Nanobody mutations against a DUF4878 domain-containing protein

Target, the DUF4878 domain-containing protein from Geodermatophilus aquaeductus (possibly one domain of it): MVLVTAGVAAWLTFTDAHRSPRAVAEAFLTANERHDWAASWELLCRSEQLRHESFAMWSDVQDLRVEIRSPALEGETVTVEDVRPNERSARPSYVIDLEHDLGSAVYFDTLLVVEEDGEYRACGQP

Starting nanobody, numbered sequentially along the chain: EVQLVESGGGLVQAGGSLRLSCVASGIDIEDNWMAWYRQPPGNERDWVATIAEAVTLSADSVKGRFTVSRDNAKNTLYLQMNSLEPEDTATYYCWDMDEFIWGQGTLVTVSS

Folding the sequences together gives this model.
């Protein structure tokens, strides 16, 4: 692999999404907001990828969730409110507190982020 | 232990009707997203219908002919299949989309 100045900038951009628990959570939310299922699939931890069996099944499930829920979620924004260490895990992981703002209502849930092979990955709910 | 068990498959003539059942144990399906998939011989699984919350969706190829429903008291998912065509021949699978559990399948054969 030949390294050039432009390649260094591309490398930094590529690795930013996996650099911290907050960064991967924000990339995962952004990918899902854009319905970029390939991008969100690549941010999943290995166990979640296995649970969904394949990218095709992941994509099908995400499309169905959008179809069923899109009228109720129109105008929704989702933001990372807090990042907390997951004290119940033997391997490094973080609980990401999410705020869902629908304008007329606000609710909260969580996303788990784990470290695998030196990268952070989205890994479902704790 | 969570299990989904399909039944009601069989041989039926084109134009006929059949109702498939999927009995769940170990979970309560009332609040879950539940789906029917089918796998035609020699092909991959195809989505047929989903029931989620107060909504049902069906694939275009079965819309108007197949109806997904559930009976929460019996913890059972149903697929009512009407106006069956030979192209509907497949093994039909029940799937819990929240638990990621598949049933073992029930074979439907539609003859002309």
């Amino acid at each position: 692999m030949v390294l050039v100045t432009a390649g260094v900038a591309a490398w930094l951009t590529f690795t930013d999404a996996h650099r911290s628990p907050r960064a991967v959570a924000e990339a995962f939310l952004t990918a899902n907001e854009r319905h970029d299922w390939a991008a969100s699939w690549e941010l999943l931890c290995r166990s979640e990828q296995l649970r969904h069996e394949s990218f095709a099944m992941w994509s099908d499930v995400q499309d169905l969730r959008v179809e069923i829920r899109s009228p109720a979620l129109e105008g929704e924004t989702v933001t990372v409110e807090d990042v907390r260490p997951n004290e119940r895990s033997a391997r490094p992981s973080y609980v990401i507190d999410l705020e869902h703002d629908l304008g007329s209502a606000v609710y909260f849930d969580t996303l788990l982020v784990v470290e695998e092979d030196g990268e952070y990955r989205a890994c479902g709910q704790p | 232990e969570v299990q989904l068990v399909e039944s009601g498959g069989g041989l039926v003539q084109a134009g006929g009707s059949l109702r498939l059942s999927c009995v769940a144990s170990g979970i309560d399906i009332e609040d879950n997203w539940m789906a029917w998939y089918r796998q035609p011989p020699g092909n991959e699984r195809d989505w047929v219908a989903t029931i989620a919350e107060a909504v049902t969706l069906s694939a275009d190829s079965v819309k108007g002919r197949f109806t997904v429903s559930r009976d929460n008291a019996k913890n059972t998912l149903y697929l009512q299949m009407n106006s069956l065509e030979p192209e509907d021949t497949a093994t039909y699978y029940c799937w819990d989309m929240d638990e990621f559990i598949w049933g073992q399948g029930t074979l439907v054969t539609v003859s002309s």

All structures and binding effects here were computed, not measured, and may be mistaken.

Step 1. The binder received E53P in CDR2 and F100S in CDR3. This form was predicted to perform far worse than the parent, the starting design. Binder E53 had formed a salt bridge with target R69, and F100 had rested against target R51 and H52. The variant had no reliable pose. Losing the aromatic ring or constraining CDR2 with proline could have been responsible, and neither mutation was kept.

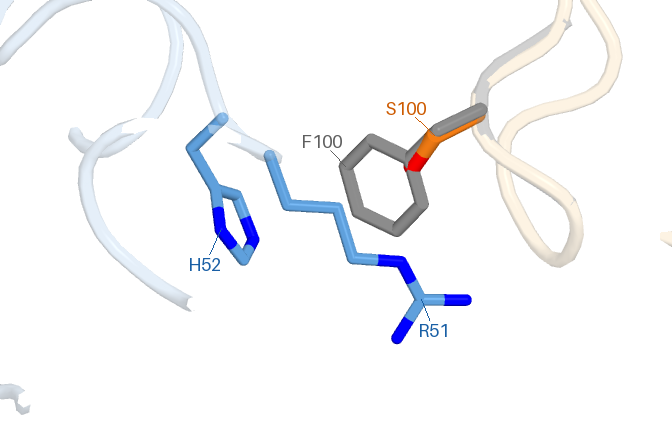
F100S laid onto the parent's pose near target R51 and H52, with the old side chain gray, the new one orange and target residues blue. Only one of the repeated predictions is pictured each time, with dashes for its possible hydrogen bonds; the text goes by what most predictions agree on, which may be fewer bonds.

Step 2. W33E in CDR1 and A52E in CDR2 together hindered predicted binding. W33 had covered target R65, I68 and R69, whereas E33 formed salt bridges with both arginines and left I68. E52 kept the alanine's contact with I68 and also paired with R69. Binder E99 gained a backbone hydrogen bond to target R51, but binder E53 lost R69 and M97 lost target V61. The new charge pairs may not have repaid the loss of nonpolar contact, and the parent stayed.

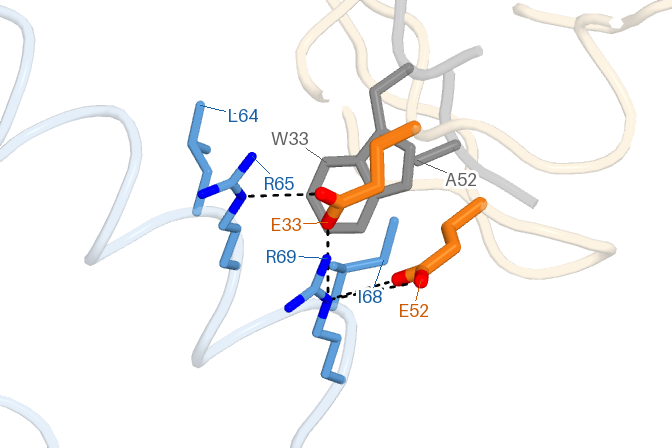
W33E and A52E with target L64, R65, I68 and R69.

Step 3. Under D98A and E99Y, both in CDR3, modelled binding was far worse. D98 had made a salt bridge with target R65 and a backbone hydrogen bond to target R51, while E99 had only grazed R51. The variant could not be placed with confidence and was dropped. Removing the acid facing R65 was a plausible cause, though its effect was not separated from that of the tyrosine.

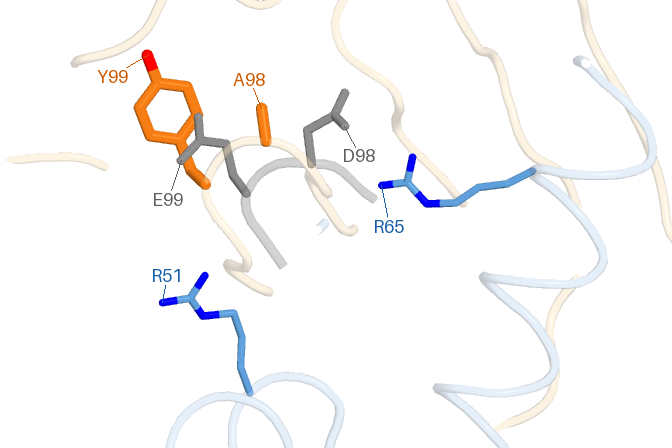
D98A and E99Y with target R51 and R65.

Step 4. Against the parent, E53D in the binder's CDR2 was predicted to leave binding about the same. The shorter acid lost the salt bridge to target R69 and found no lasting partner, which suggested that this bridge contributed little. Glutamate was retained.

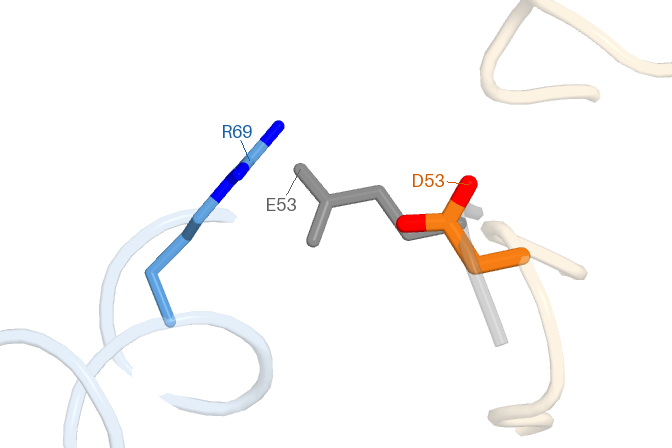
Binder E53D with target R69.

Step 5. The V55W form, mutated in CDR2, was computed to perform worse than the parent. Valine had touched target I68, and with tryptophan no dependable pose emerged. The large ring may not have fitted where a small branched side chain had. V55 stayed.

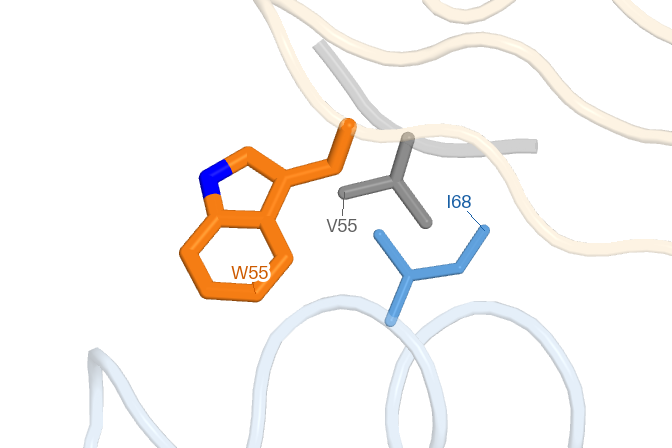
V55W with target I68.

Step 6. For this binder, W95F in CDR3 helped predicted binding. Tryptophan had lain against target M57 and V61, and phenylalanine kept only M57. Contact with V61 also passed from binder M97 to F100. The smaller ring perhaps let CDR3 settle more comfortably on this nonpolar stretch of helix. The variant became the parent.

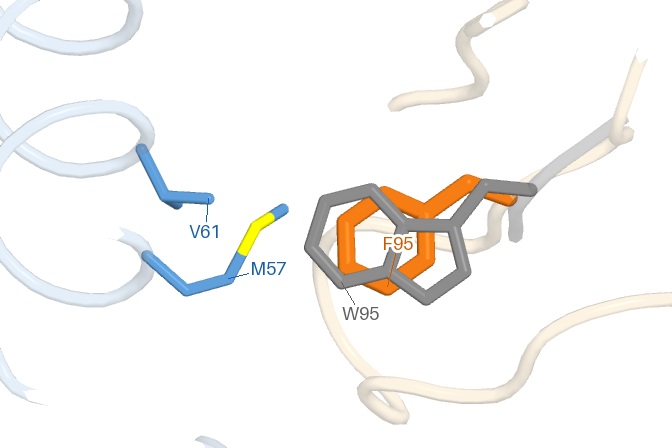
W95F with target M57 and V61.

Step 7. With F95L at the same CDR3 position, binding was expected to be worse. Phenylalanine had reached target M57, but leucine held no stable contact. Hydrophobicity alone seemed insufficient, perhaps because an aromatic face offers both reach and a favorable surface for methionine's sulfur. F95 stayed.

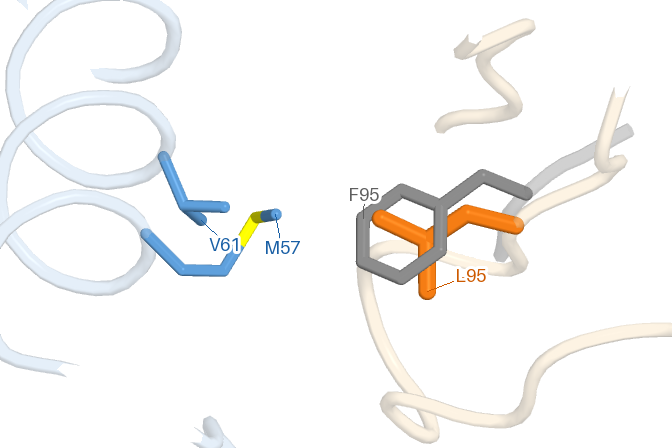
F95L with target M57 and V61.

Step 8. A52S in CDR2 was predicted to leave the nanobody much the same binder as its parent. Alanine had sat against target I68, which the more polar serine only brushed. This small contact apparently could loosen at little cost. The mutation was not kept.

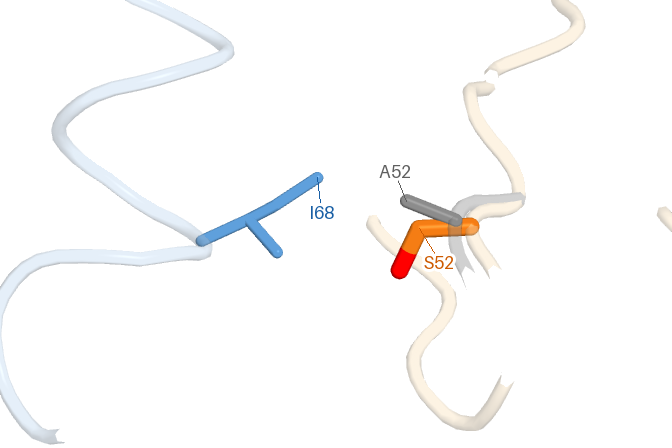
A52S with target I68.

Step 9. The F100W form, mutated in CDR3, was predicted to outperform the parent. Tryptophan preserved the phenylalanine's contacts with target R51, H52, M57 and V61, and added both packing and a hydrogen bond with target E53, a loop residue. Binder R45 gave up its salt bridge to that glutamate. The broader ring and its NH donor, which phenylalanine lacks, probably suited this partly polar patch. W100 was carried forward.

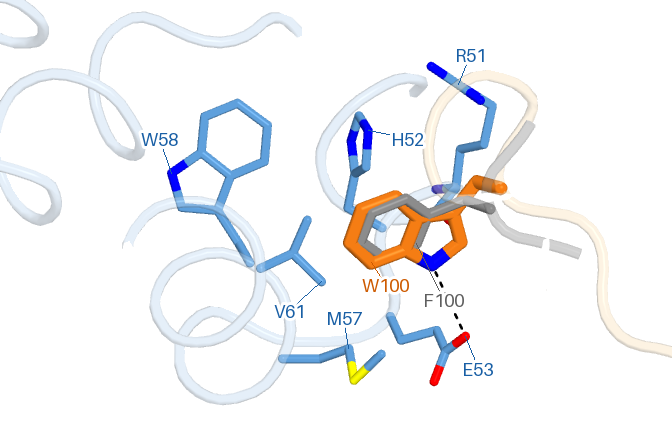
F100W with target R51, H52, E53, M57, W58 and V61.

Step 10. A54S in CDR2 was computed to be roughly binding-neutral. Neither alanine nor serine engaged the target consistently, so the added hydroxyl had no evident partner there. The parent was unchanged.

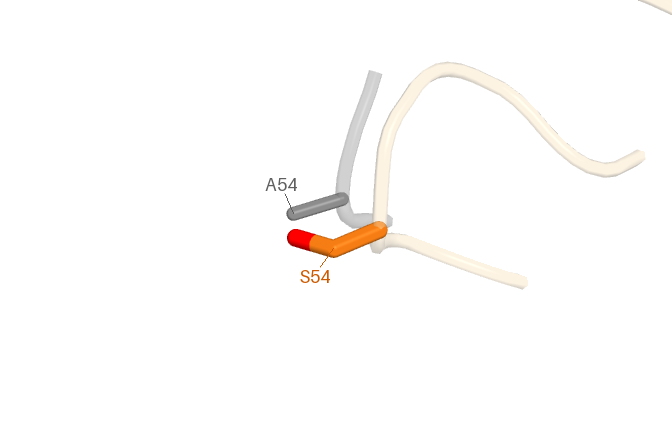
A54S, with no target residue near enough to draw.

Step 11. Under E99D in CDR3, predicted binding was essentially unaffected. Both acids made a backbone hydrogen bond to target R51, an interaction that need not depend on side-chain length. Binder L57 lost contact with target I68 without apparent cost. E99 stayed.

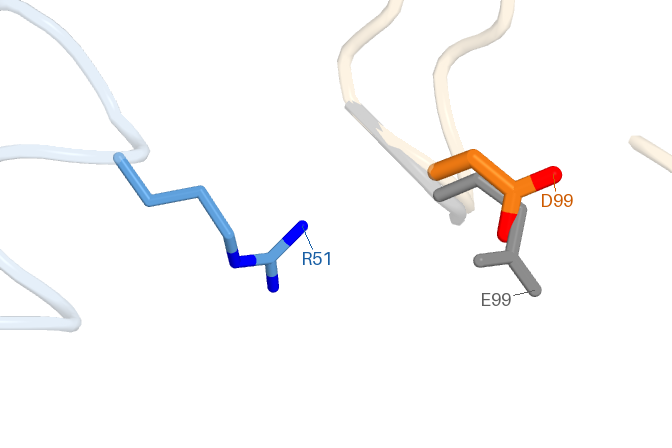
E99D with target R51.

Step 12. Relative to the parent, S58Y in CDR2 was expected to make little difference to binding. Serine had no persistent contact with the target, and the much larger tyrosine gained none. It was not adopted.

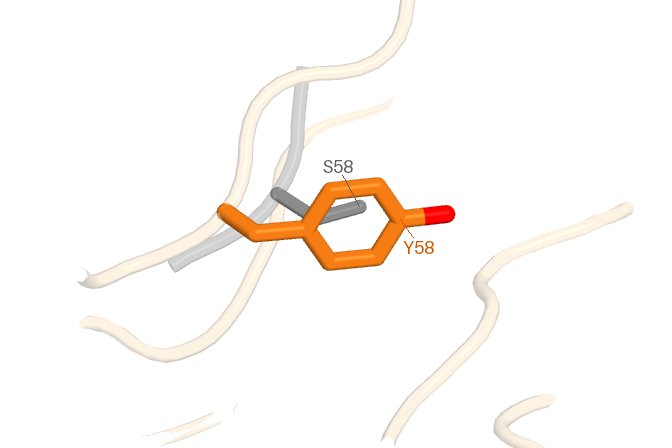
S58Y, with no target residue close enough to show.

Step 13. The D31K form, mutated in CDR1, performed on a par with the parent in the prediction. Neither residue held a contact with the target, which probably explained why reversing the charge mattered so little. D31 was retained.

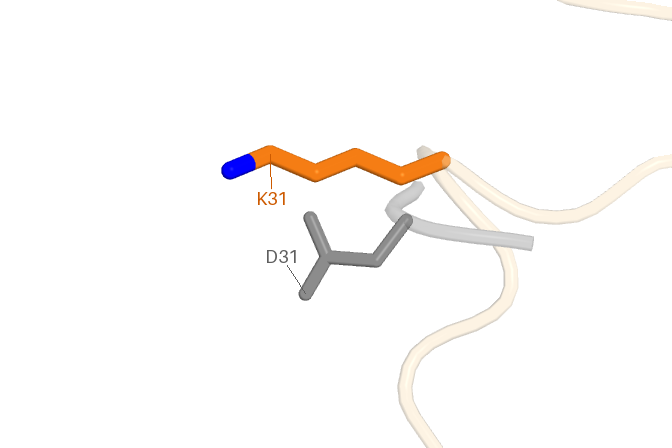
D31K, with no target residue within drawing range.

Step 14. For this binder, M97Y in CDR3 hindered modelled binding. Methionine had leaned on target L64 and made a backbone hydrogen bond to target R65. Tyrosine touched target V61 and L64 but lacked that bond. Binder D98 also lost its salt bridge to R65, and T50 and V55 came away from target I68. The rigid ring may have displaced its neighbors where flexible methionine could adapt. M97 stayed.

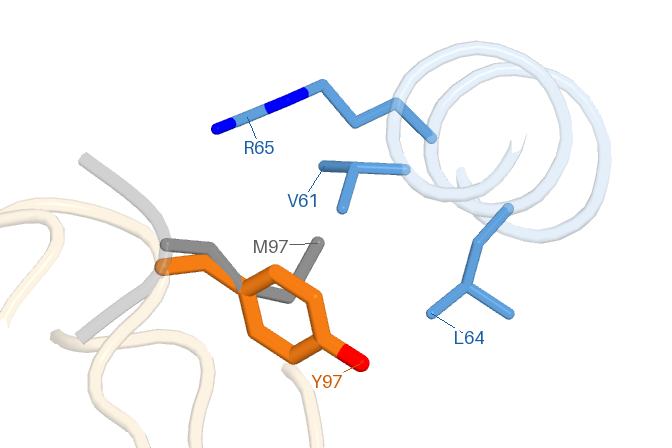
M97Y with target V61, L64 and R65.

Step 15. Under F95L, now tried in the parent carrying W100, predicted binding was far worse. Leucine again failed to hold target M57. Binder W100 stopped packing against target E53, although M97 picked up target V61. The result strengthened the inference that this CDR3 position needed a ring, and leucine was set aside.

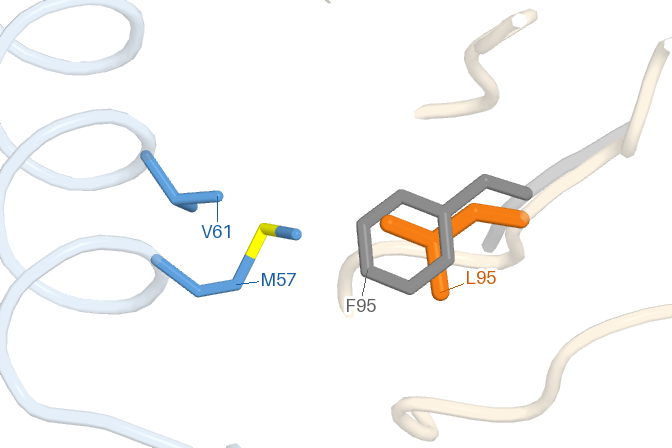
F95L beside target M57 and V61.

Step 16. Against the parent, I29V and W33P in CDR1 were predicted to give a better binder. Position 29 had no lasting target contact before or after. Proline kept the tryptophan's contact with target I68 but gave up target R65 and R69. Binder M97 gained target V61 and lost its backbone hydrogen bond to R65, and W100 lost its packing against target E53. These contacts did not explain the gain. Proline may have steadied the loop, but neither mutation was tested alone. Both were carried forward.

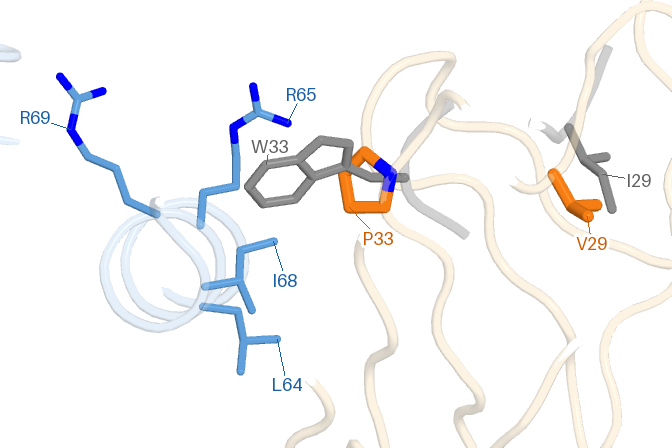
W33P and I29V with target L64, R65, I68 and R69.

Step 17. The form with D98E and E99W in CDR3 was computed to perform about as well as the parent. E98 preserved the salt bridge with target R65, and W99 preserved the backbone hydrogen bond to target R51. Tolerance of an aromatic residue at 99 hinted that losing the acid at 98 had been the greater problem in step 3. Neither mutation was kept.

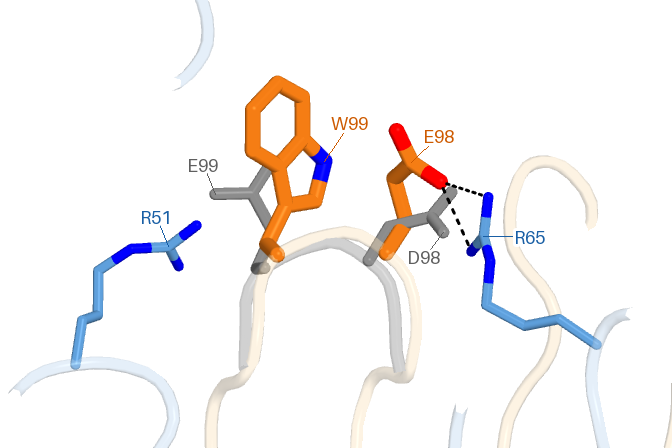
D98E and E99W with target R51 and R65.

Step 18. Together, T50Y in CDR2 and F95I in CDR3 severely hindered predicted binding. T50 had contacted target I68 and F95 target M57, but the variant gave no trustworthy pose for comparison. Crowding by tyrosine, loss of the ring at 95, or both could have been the cause. The pair was discarded.

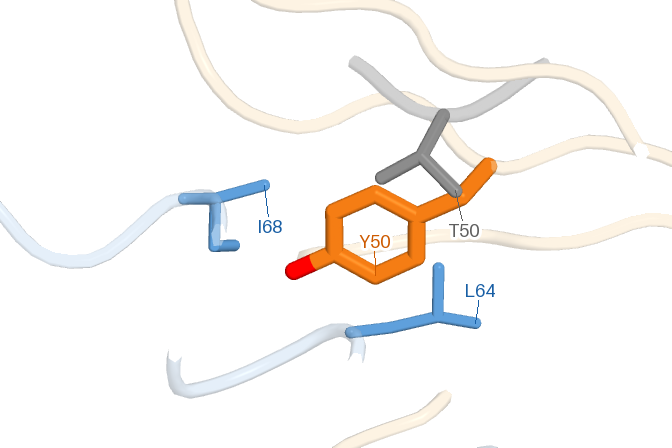
T50Y with target L64 and I68.

Step 19. Under F95I alone, computed binding was far worse. Isoleucine did not maintain the contact with target M57. Binder L57 lost target I68, D98 lost its salt bridge to target R65, and M97 lost target V61 while regaining its backbone hydrogen bond to R65. F95 thus appeared to help seat the wider interface. F95I could have accounted for step 18 by itself, leaving the effect of T50Y unknown. The parent stayed.

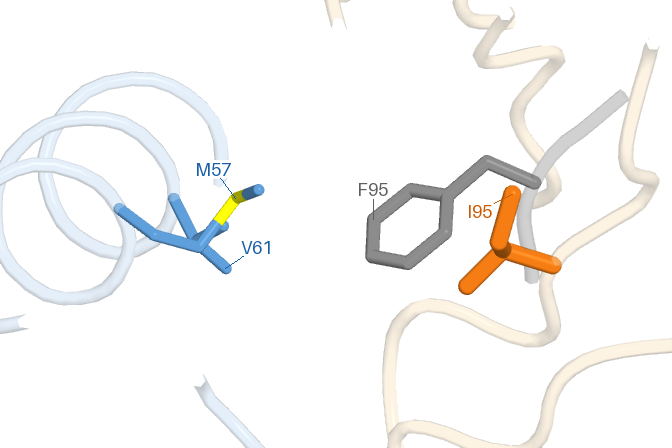
F95I with target M57 and V61.

The best design came from step 16, carried I29V, W33P, W95F and F100W, and was predicted to bind far better than the start, with a confidently modelled interface.

Final sequence: EVQLVESGGGLVQAGGSLRLSCVASGIDVEDNPMAWYRQPPGNERDWVATIAEAVTLSADSVKGRFTVSRDNAKNTLYLQMNSLEPEDTATYYCFDMDEWIWGQGTLVTVSS

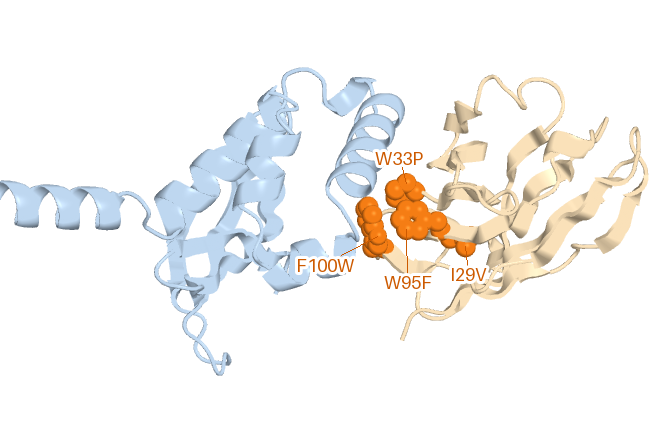
The final complex, with the target pale blue, the binder pale orange and side chains that differ from the start as orange spheres.

The predictions favored aromatic side chains around target M57, supplied by binder F95 and W100 in CDR3 and by Y37 and W102 in the framework. Phenylalanine suited position 95 best of the residues tried. Tryptophan suited position 100, where it spanned target R51, H52, M57 and V61 and joined W102 in hydrogen bonding to target E53. Flexible methionine was preferred to tyrosine at 97, beside target V61, L64 and R65. Either acid appeared to serve at 98, opposite R65, while position 99 bonded to R51 through the backbone and accepted different side chains.

Farther along the target helix, binder W47 met target L64, L57 met target E67 and I68, and the compact P33, T50 and A52 gathered around I68. P33 was favored only as tested alongside V29, and the framework residues and L57 were never varied. The predictions argued against leucine or isoleucine at 95, bulky rings at 55 or 97, paired glutamates at 33 and 52 and, less certainly, removal of the acid at 98 or the ring at 100. Mutations at 31, 54 and 58, which held no target contacts, offered no predicted gain.